# Tuning a minibinder against a gammaproteobacterial hemoglobin

The target is a hemoglobin from Gammaproteobacteria, or possibly one domain of it. Its site combines isoleucine-rich helical surfaces with neighbouring loops that carry charged residues and prolines.

Target sequence: MPTPPTYEEIENVIHVFYEKVMQHPQLGHFFARLENFAEHEKRIVDFWWISMGGKLEHPPKIDMIGKHIPLDIKQADLETWLALFSETLQQQLAEDKACYWMDKVRVIAARLKQIIIDKQPLGVQIK

The starting minibinder, 73 residues long: SYMKRIMEKMTLKELYDFDAGLAKIVIRLLRRWDRLKAEGAPQEEIERTKRELFLWAEFNNIAQQLIIEKENQ

Computed backbone of the complex, before any changes:
């Protein structure tokens, strides 16, 4: 079983990623209206910490679906976001930690794509 | 909320099934909201559909968060 990243490793990855994404020619506009970037970063760090089994005294309320609805995200935007996040993970973490985290990212991204991009439930064949 | 408390008592398998149902509801509301806007429906109807959409999206969000938590136990 791979070792999840530490809280500090998560902080670093998220900080580096947001520096890249906010300057990205395709993605940056999605983040143009953030008023308190440090507070936003902390919420995202805390979300991933909890997602990996971490504990917080005051866990944040996370909006994984509703906050993305008004953004009008297209499939190409999601693909670019995933590639940038994967690149950042590989640059900042040992391979096993990067793969562990990226697997969780892909699950969340698939649900987001299903609901807000495709607007179609996935067909599941159950044996 | 009452919905969160109900979901907290579900098994992971029950949560997956429930989450799939919530996603269908959210998708139906998204499609309706898009259609109403495209047709130029009365603003009151568009706004009512928006409120329903975000309510159900919140339930879907809670279910997904609980799934993440249970998968880590």
């Amino acid at each position: 079983m791979p070792t999840p990243p530490t809280y500090e490793e998560i902080e670093n990855v998220i900080h580096v990623f947001y520096e890249k994404v906010m300057q990205h020619p395709q993605l940056g506009h999605f983040f143009a209206r953030l008023e308190n970037f440090a507070e936003h970063e902390k919420r995202i760090v805390d979300f991933w910490w909890i997602s990996m089994g971490g504990k917080l005294e005051h866990p944040p309320k996370i909006d994984m679906i509703g906050k993305h609805i008004p953004l009008d995200i297209k499939q190409a935007d999601l693909e670019t976001w995933l590639a940038l996040f994967s690149e950042t993970l590989q640059q900042q973490l040992a391979e096993d930690k990067a793969c562990y985290w990226m697997d969780k990212v892909r699950v969340i991204a698939a649900r987001l794509k299903q609901i807000i991009i495709d607007k179609q439930p996935l067909g599941v064949q159950i044996k | 909320s009452y919905m969160k408390r109900i979901m907290e008592k579900m098994t992971l398998k029950e949560l997956y099934d429930f989450d799939a149902g919530l996603a269908k509801i959210v998708i139906r509301l998204l499609r309706r909201w898009d259609r109403l806007k495209a047709e130029g429906a009365p603003q009151e109807e568009i706004e009512r559909t928006k409120r329903e959409l975000f309510l159900w999206a919140e339930f879907n969000n809670i279910a997904q968060q609980l799934i993440i938590e249970k998968e880590n136990q």

All structures and outcomes here are computed, so each verdict rests on prediction rather than an assay. The binder meets the target with helices 2 and 3. Each design mutates the parent sequence, meaning the best binder so far.

## The target's C-terminal loop and nearby helix

Arg31Lys + Phe54Leu is predicted to weaken binding. On helix 2, Lys31 keeps arginine's packing against target Lys119 and the hydrogen bond to its backbone. On helix 3, Phe54 covers target Gly66, Ile69 and Pro70, whereas leucine only grazes that patch. Binder Gln64 also leaves target Arg111. The missing ring is the likelier cause, though this pair alone cannot establish it.

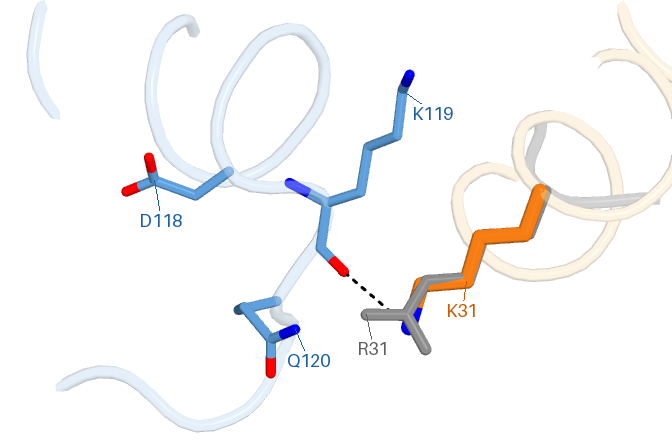
Arg31Lys beside target Asp118, Lys119 and Gln120, with the old side chain gray, the new one orange and target residues blue. Dashes in these pictures mark polar contacts in a single prediction; the discussion ignores those that don't recur across predictions.

The Lys24Ile variant's predicted affinity sinks far below that of the parent sequence. Lys24, on helix 2, rests against target Pro121. Isoleucine might seem a natural partner for proline, yet the binder can no longer be placed reliably, and the old contact does not explain so large a loss.

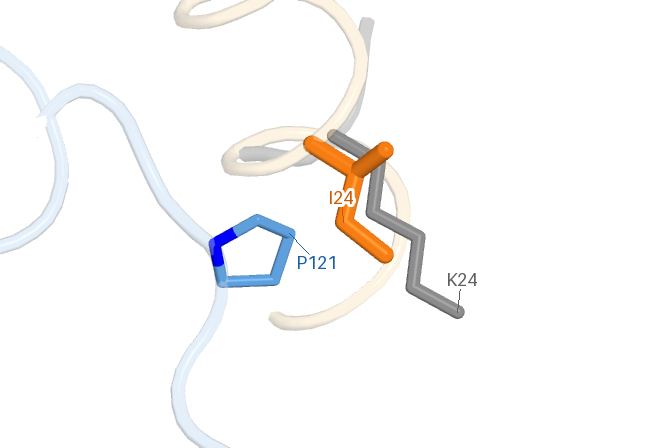
Lys24Ile near target Pro121, with the variant laid onto the earlier design's pose.

## Along binder helix 3

Ile68His models as a weaker binder than the parent sequence. Isoleucine packs against target Met64, while histidine turns to target Phe47 and Ile50, hydrogen bonding to the Phe47 backbone and to Ser51. The binder shifts, and its Gln64 and Gln65 lose their packing, so the new bonds apparently cost more than they return.

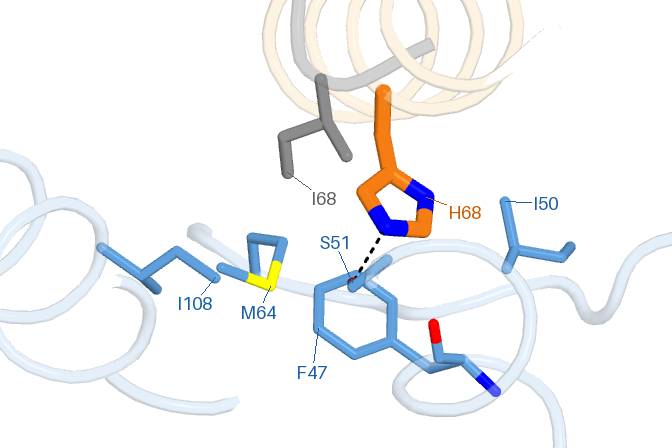
Ile68His among target Phe47, Ile50, Ser51 and Met64.

Asn61Val is expected to leave binding about as it is, and the parent sequence stays. Asn61 lies against target Asp63 and hydrogen bonds to the backbone of target Ile62 and Met64. Valine's side chain cannot make such bonds, and the binder adopts a different pose, with Val61 against target Leu112, Ile115 and Ile116. Hydrophobic packing there may compensate.

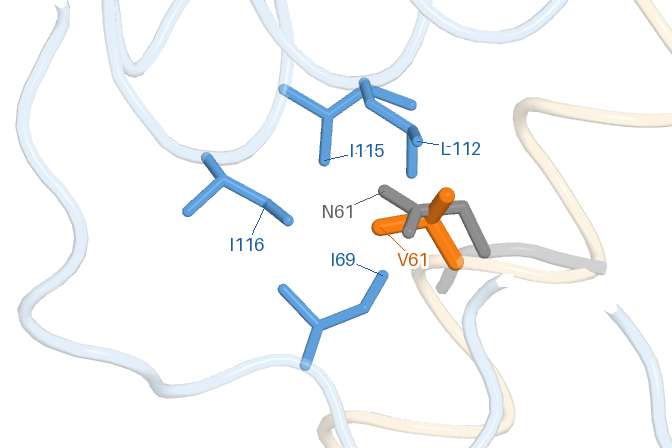
Asn61Val with target Leu112, Ile115 and Ile116, the old binder laid onto the new pose.

For Gln65Lys, computed affinity falls below that of the parent sequence. Glutamine leans on target Ile62, but lysine finds no lasting partner. A charged tip may be harder to accommodate beside this nonpolar residue than a neutral amide.

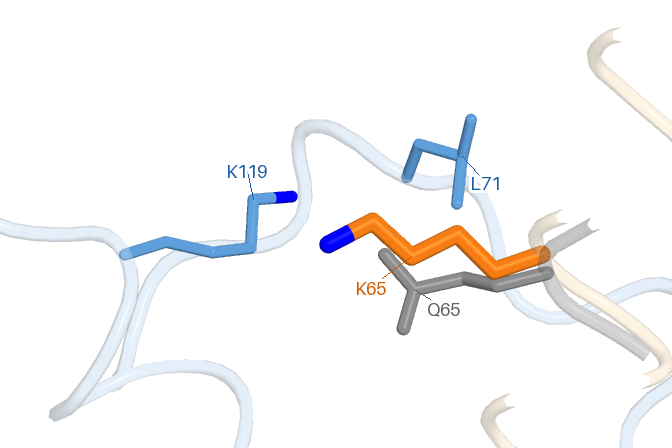
Gln65Lys with target Leu71 and Lys119, the old binder laid onto the new pose.

Phe54Asn, set against the parent sequence, is predicted to be far weaker. A small polar amide replaces the ring over target Gly66, Ile69 and Pro70, and no dependable pose emerges. Glycine leaves a flat stretch of helix exposed, which plausibly calls for a broad nonpolar cover.

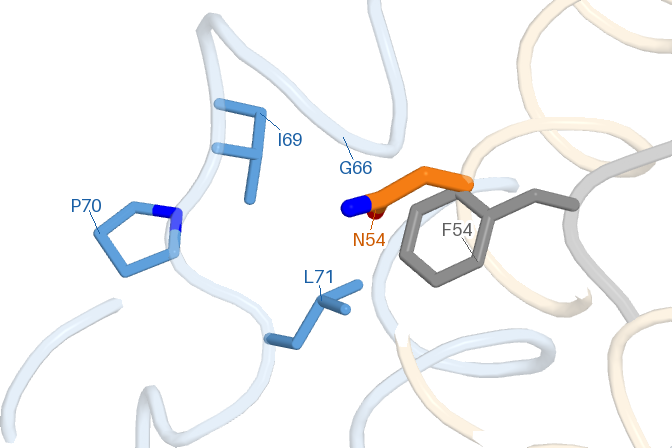
Phe54Asn beside target Gly66, Ile69 and Pro70.

Asn61Glu sharply weakens modelled binding. With the binder's placement now uncertain, nothing can be seen to replace asparagine's bonds to the backbone of target Ile62 and Met64. Glutamate may be too long for that geometry, and it also brings negative charge toward target Asp63.

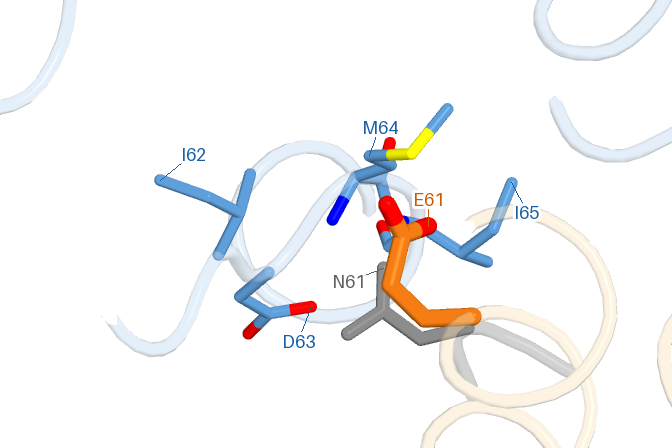
Asn61Glu near target Ile62, Asp63, Met64 and Ile65, laid onto the earlier design's pose.

With Asn60Tyr + Asn61Asp, predicted affinity rises above that of the parent sequence, and both mutations are carried forward. Asn60 only brushes target Ile115, whereas tyrosine packs against target Ile65 and Ile115 and hydrogen bonds to target Arg111. Asp61 bonds to the backbone of target Met64, Ile65 and Gly66. A short carboxylate suits the free backbone NH groups at a helix start, which may offset the like charge of target Asp63.

The gain comes despite binder Glu58 losing its salt bridge to target Lys61 and binder Gln64 its packing against target Arg111. Neither mutation can take the credit alone.

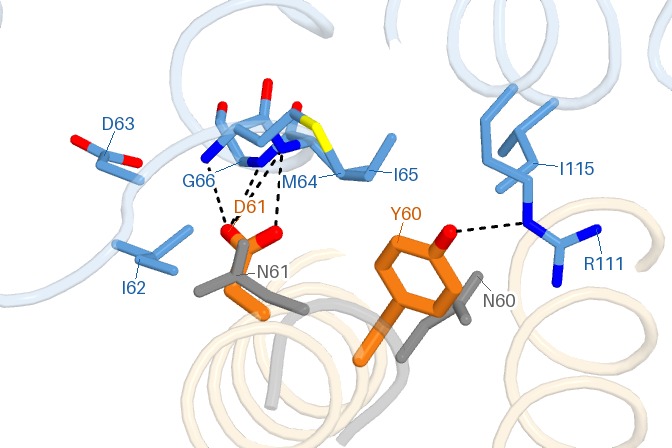
Asn60Tyr + Asn61Asp with target Asp63, Met64, Ile65, Gly66, Arg111 and Ile115.

## Binder helix 2 and the tip of helix 3

Lys24Arg is far weaker than the new parent sequence in the prediction. Arginine preserves the charge of the lysine lying against target Pro121, yet no trustworthy pose results. Since isoleucine also fares badly, neither charge nor hydrophobicity alone seems sufficient, for reasons the contacts leave open.

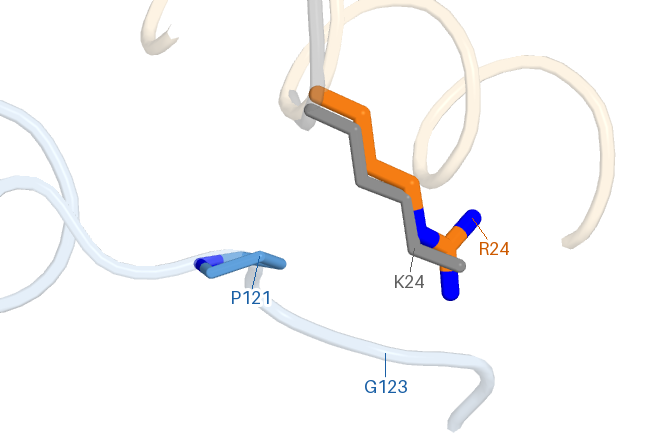
Lys24Arg near target Pro121 and Gly123.

Tyr16Thr + Arg31Tyr is computed to weaken binding greatly. Binder position 16 has no consistent target partner before or after. Tyr31 still touches target Lys119 but gives up the backbone hydrogen bond, and binder Ala23 leaves target Ile115. The lost bond may matter, although an effect of Thr16 on the binder's own fold cannot be excluded.

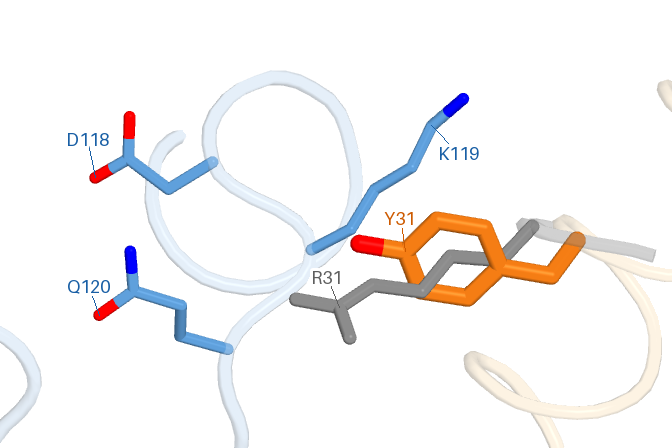
Arg31Tyr beside target Asp118, Lys119 and Gln120.

The expected affinity of Asn72Met drops below that of the parent sequence. At the end of helix 3, Asn72 hydrogen bonds to the backbone of target Ile50 and, through its own backbone, to target Lys55. Methionine offers only packing, against target Met52 and Gly53. Binder Glu58 regains its salt bridge, but that apparently cannot replace the polar anchor.

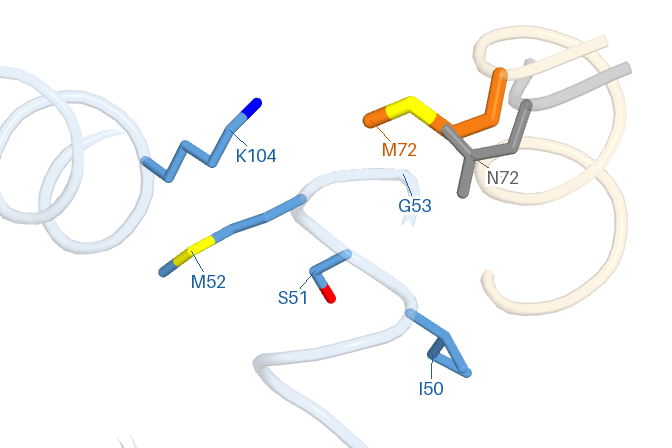
Asn72Met with target Ile50, Ser51, Met52 and Gly53.

Leu30Phe models as stronger than the parent sequence and is kept. Leucine, on helix 2, touches target Ile69, Ile115 and Lys119. Phenylalanine holds on to Ile69 and Lys119 while exchanging Ile115 for Ile116. The larger ring probably fills this hydrophobic space between target helices more completely.

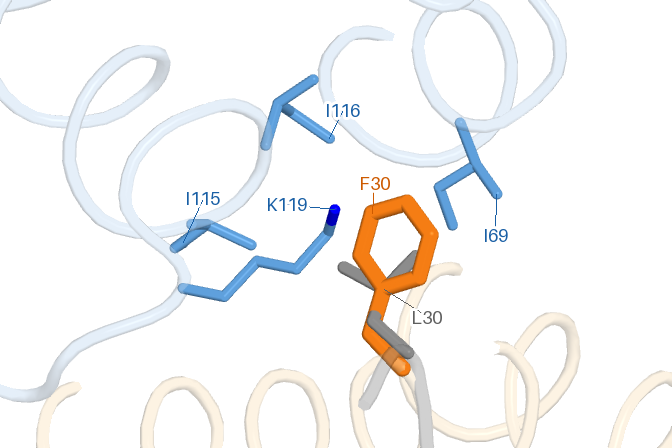
Leu30Phe among target Ile69, Ile115, Ile116 and Lys119.

## Around target Arg111 and Met64

Gln64Phe is predicted to strengthen binding, and it joins the parent sequence. Glutamine touches target Met64 and hydrogen bonds to target Arg111. Phenylalanine gives up that bond to pack against target Met64, Ile108 and Arg111, whose nonpolar portions should welcome a ring.

Elsewhere, binder Asp19 gains a salt bridge to target Arg111, and binder Val26 and Phe30 replace Ala23 against target Ile115. These adjustments may contribute, even though binder Asp61 loses its bond to target Gly66.

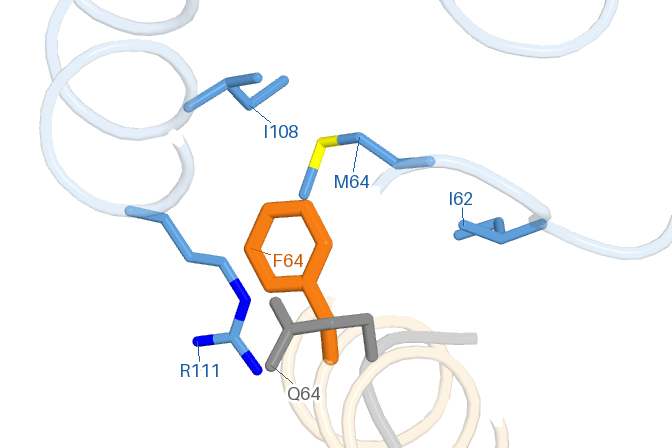
Gln64Phe with target Ile62, Met64, Ile108 and Arg111.

Phe54His + Tyr60Ser brings computed affinity below that of the parent sequence. Histidine still covers target Gly66 and Ile69, albeit with a more polar ring. Serine hydrogen bonds to target Arg111 but loses tyrosine's packing against target Ile65, Arg111 and Ile115, along with its bond to target Gln114. Binder Asp61 takes over the Arg111 salt bridge from Asp19. Reduced hydrophobic burial is a plausible cause, and either mutation could contribute.

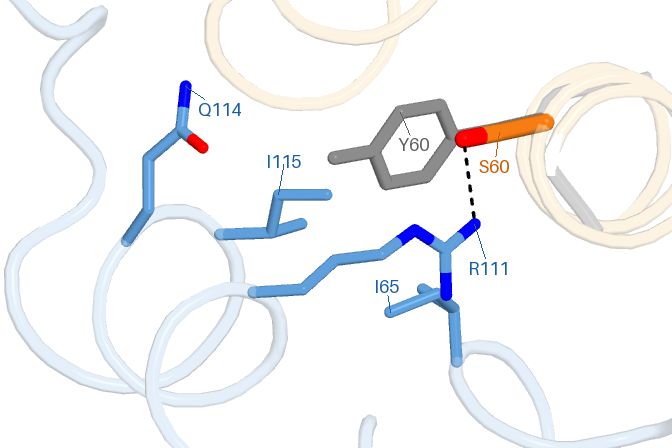
Tyr60Ser with target Ile65, Arg111, Gln114 and Ile115.

Asp19Ser + Tyr60Gln, compared with the parent sequence, is predicted to be weaker. On helix 2, serine drops the salt bridge to target Arg111. Gln60 still reaches target Ile65 and Ile115, but not Arg111 or Gln114. Both mutations thus withdraw from the same arginine, which may explain the loss, though binder Phe30 and Ile68 also shed some packing.

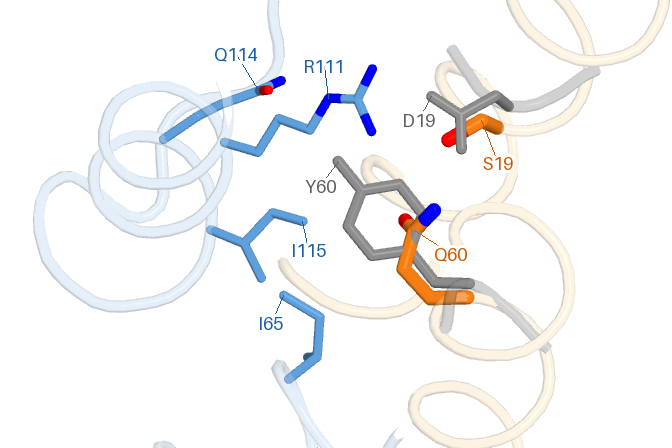
Asp19Ser + Tyr60Gln with target Ile65, Arg111, Gln114 and Ile115.

Asp19Glu + Asp61Leu is expected to weaken binding severely. Glu19 preserves the salt bridge to target Arg111. Leu61 still touches target Ile62 and Asp63 but cannot bond to the backbone of target Met64 and Ile65, and binder Val26 and Phe30 come away from target Ile115. Suspicion falls mainly on leucine, although it is not tested alone.

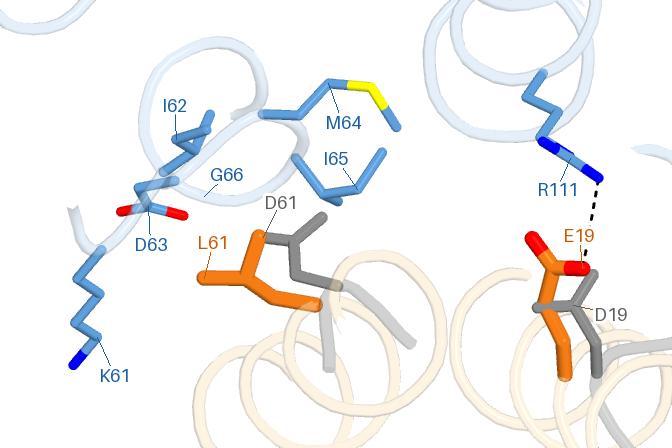
Asp19Glu + Asp61Leu with target Ile62, Asp63, Met64, Ile65 and Arg111.

The modelled affinity of Asp61Val + Phe64Glu lands far below that of the parent sequence. Valine abandons the backbone bonds for target Ile115, while glutamate loses the ring's packing and scarcely reaches target Arg111. The pose shifts, and binder Lys24, Val26 and Phe54 lose contacts. Valine is tolerated in the starting sequence in another pose, so the loss here may reflect the glutamate, the changed background or both.

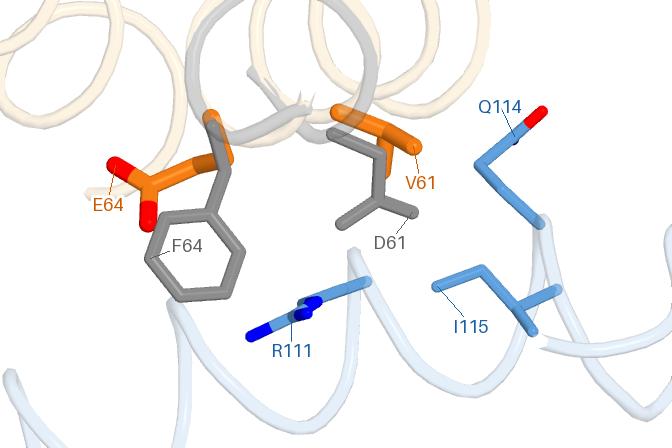
Asp61Val + Phe64Glu with target Arg111, Gln114 and Ile115, the old binder laid onto the new pose.

## Around target Ile69 and Lys119

Leu53Phe is computed to be far weaker than the parent sequence. Leucine, on helix 3, sits against target Ile69, and phenylalanine extends to target Pro70 as well. However, the binder shifts, separating its Asp19, Val26 and Ile27 from target Arg111, Ile115 and Gln120, respectively. New packing appears elsewhere, but the extra bulk seems to lever the binder out of a better fit.

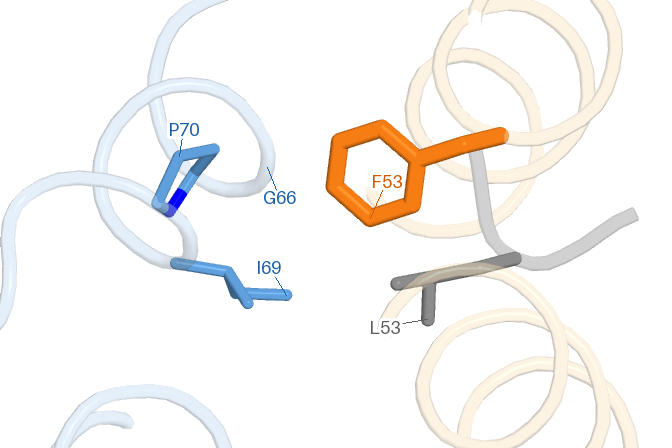
Leu53Phe beside target Gly66, Ile69 and Pro70.

Arg31Lys alone leaves predicted binding essentially unchanged and is not carried forward. Both long, basic side chains lie against target Lys119 and hydrogen bond to its backbone. This points to Phe54Leu as the harmful half of the first design, although the parent sequence has changed since.

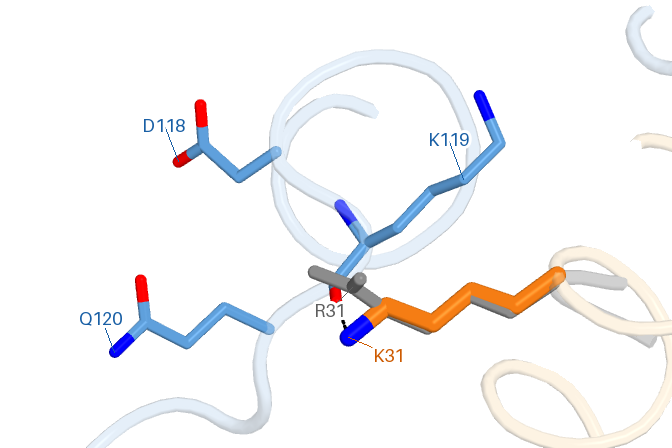
Arg31Lys with target Asp118, Lys119 and Gln120.

## The interface as a whole

The best design carries Leu30Phe + Asn60Tyr + Asn61Asp + Gln64Phe. It is predicted to bind far better than the start, with a confidently modelled interface.

Its sequence: SYMKRIMEKMTLKELYDFDAGLAKIVIRLFRRWDRLKAEGAPQEEIERTKRELFLWAEFYDIAFQLIIEKENQ

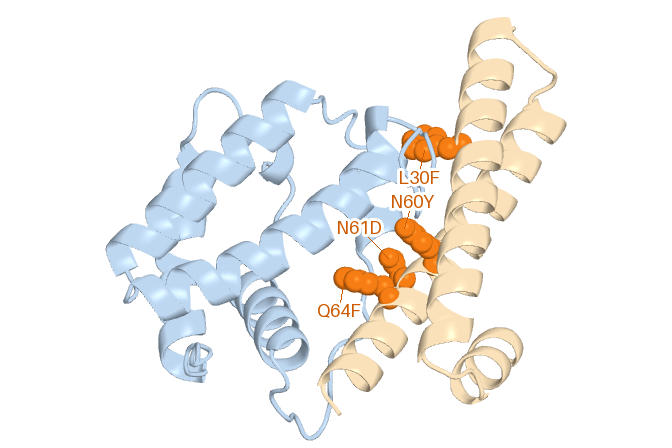
The whole final complex, with the target pale blue, the binder pale orange and side chains that differ from the start as orange spheres.

The predictions favor aromatic side chains over the target's hydrophobic helical surfaces: binder Phe30 against target Ile69 and Ile116, Phe54 over target Gly66 and Ile69, Tyr60 across target Ile65 and Ile115, and Phe64 against target Met64 and Ile108. Around these, they favor hydrogen bonds to the target's backbone, from a short Asp61, from Asn72, and from arginine or lysine at binder position 31. An acid at binder position 19 can pair with target Arg111, though its contribution is never isolated.

They also favor keeping binder Lys24, Leu53, Gln65 and Ile68. They argue against shrinking the aromatic residues, placing glutamate or leucine at position 61, or adding bulk at position 53, where a local gain in packing appears to unseat the rest of the interface.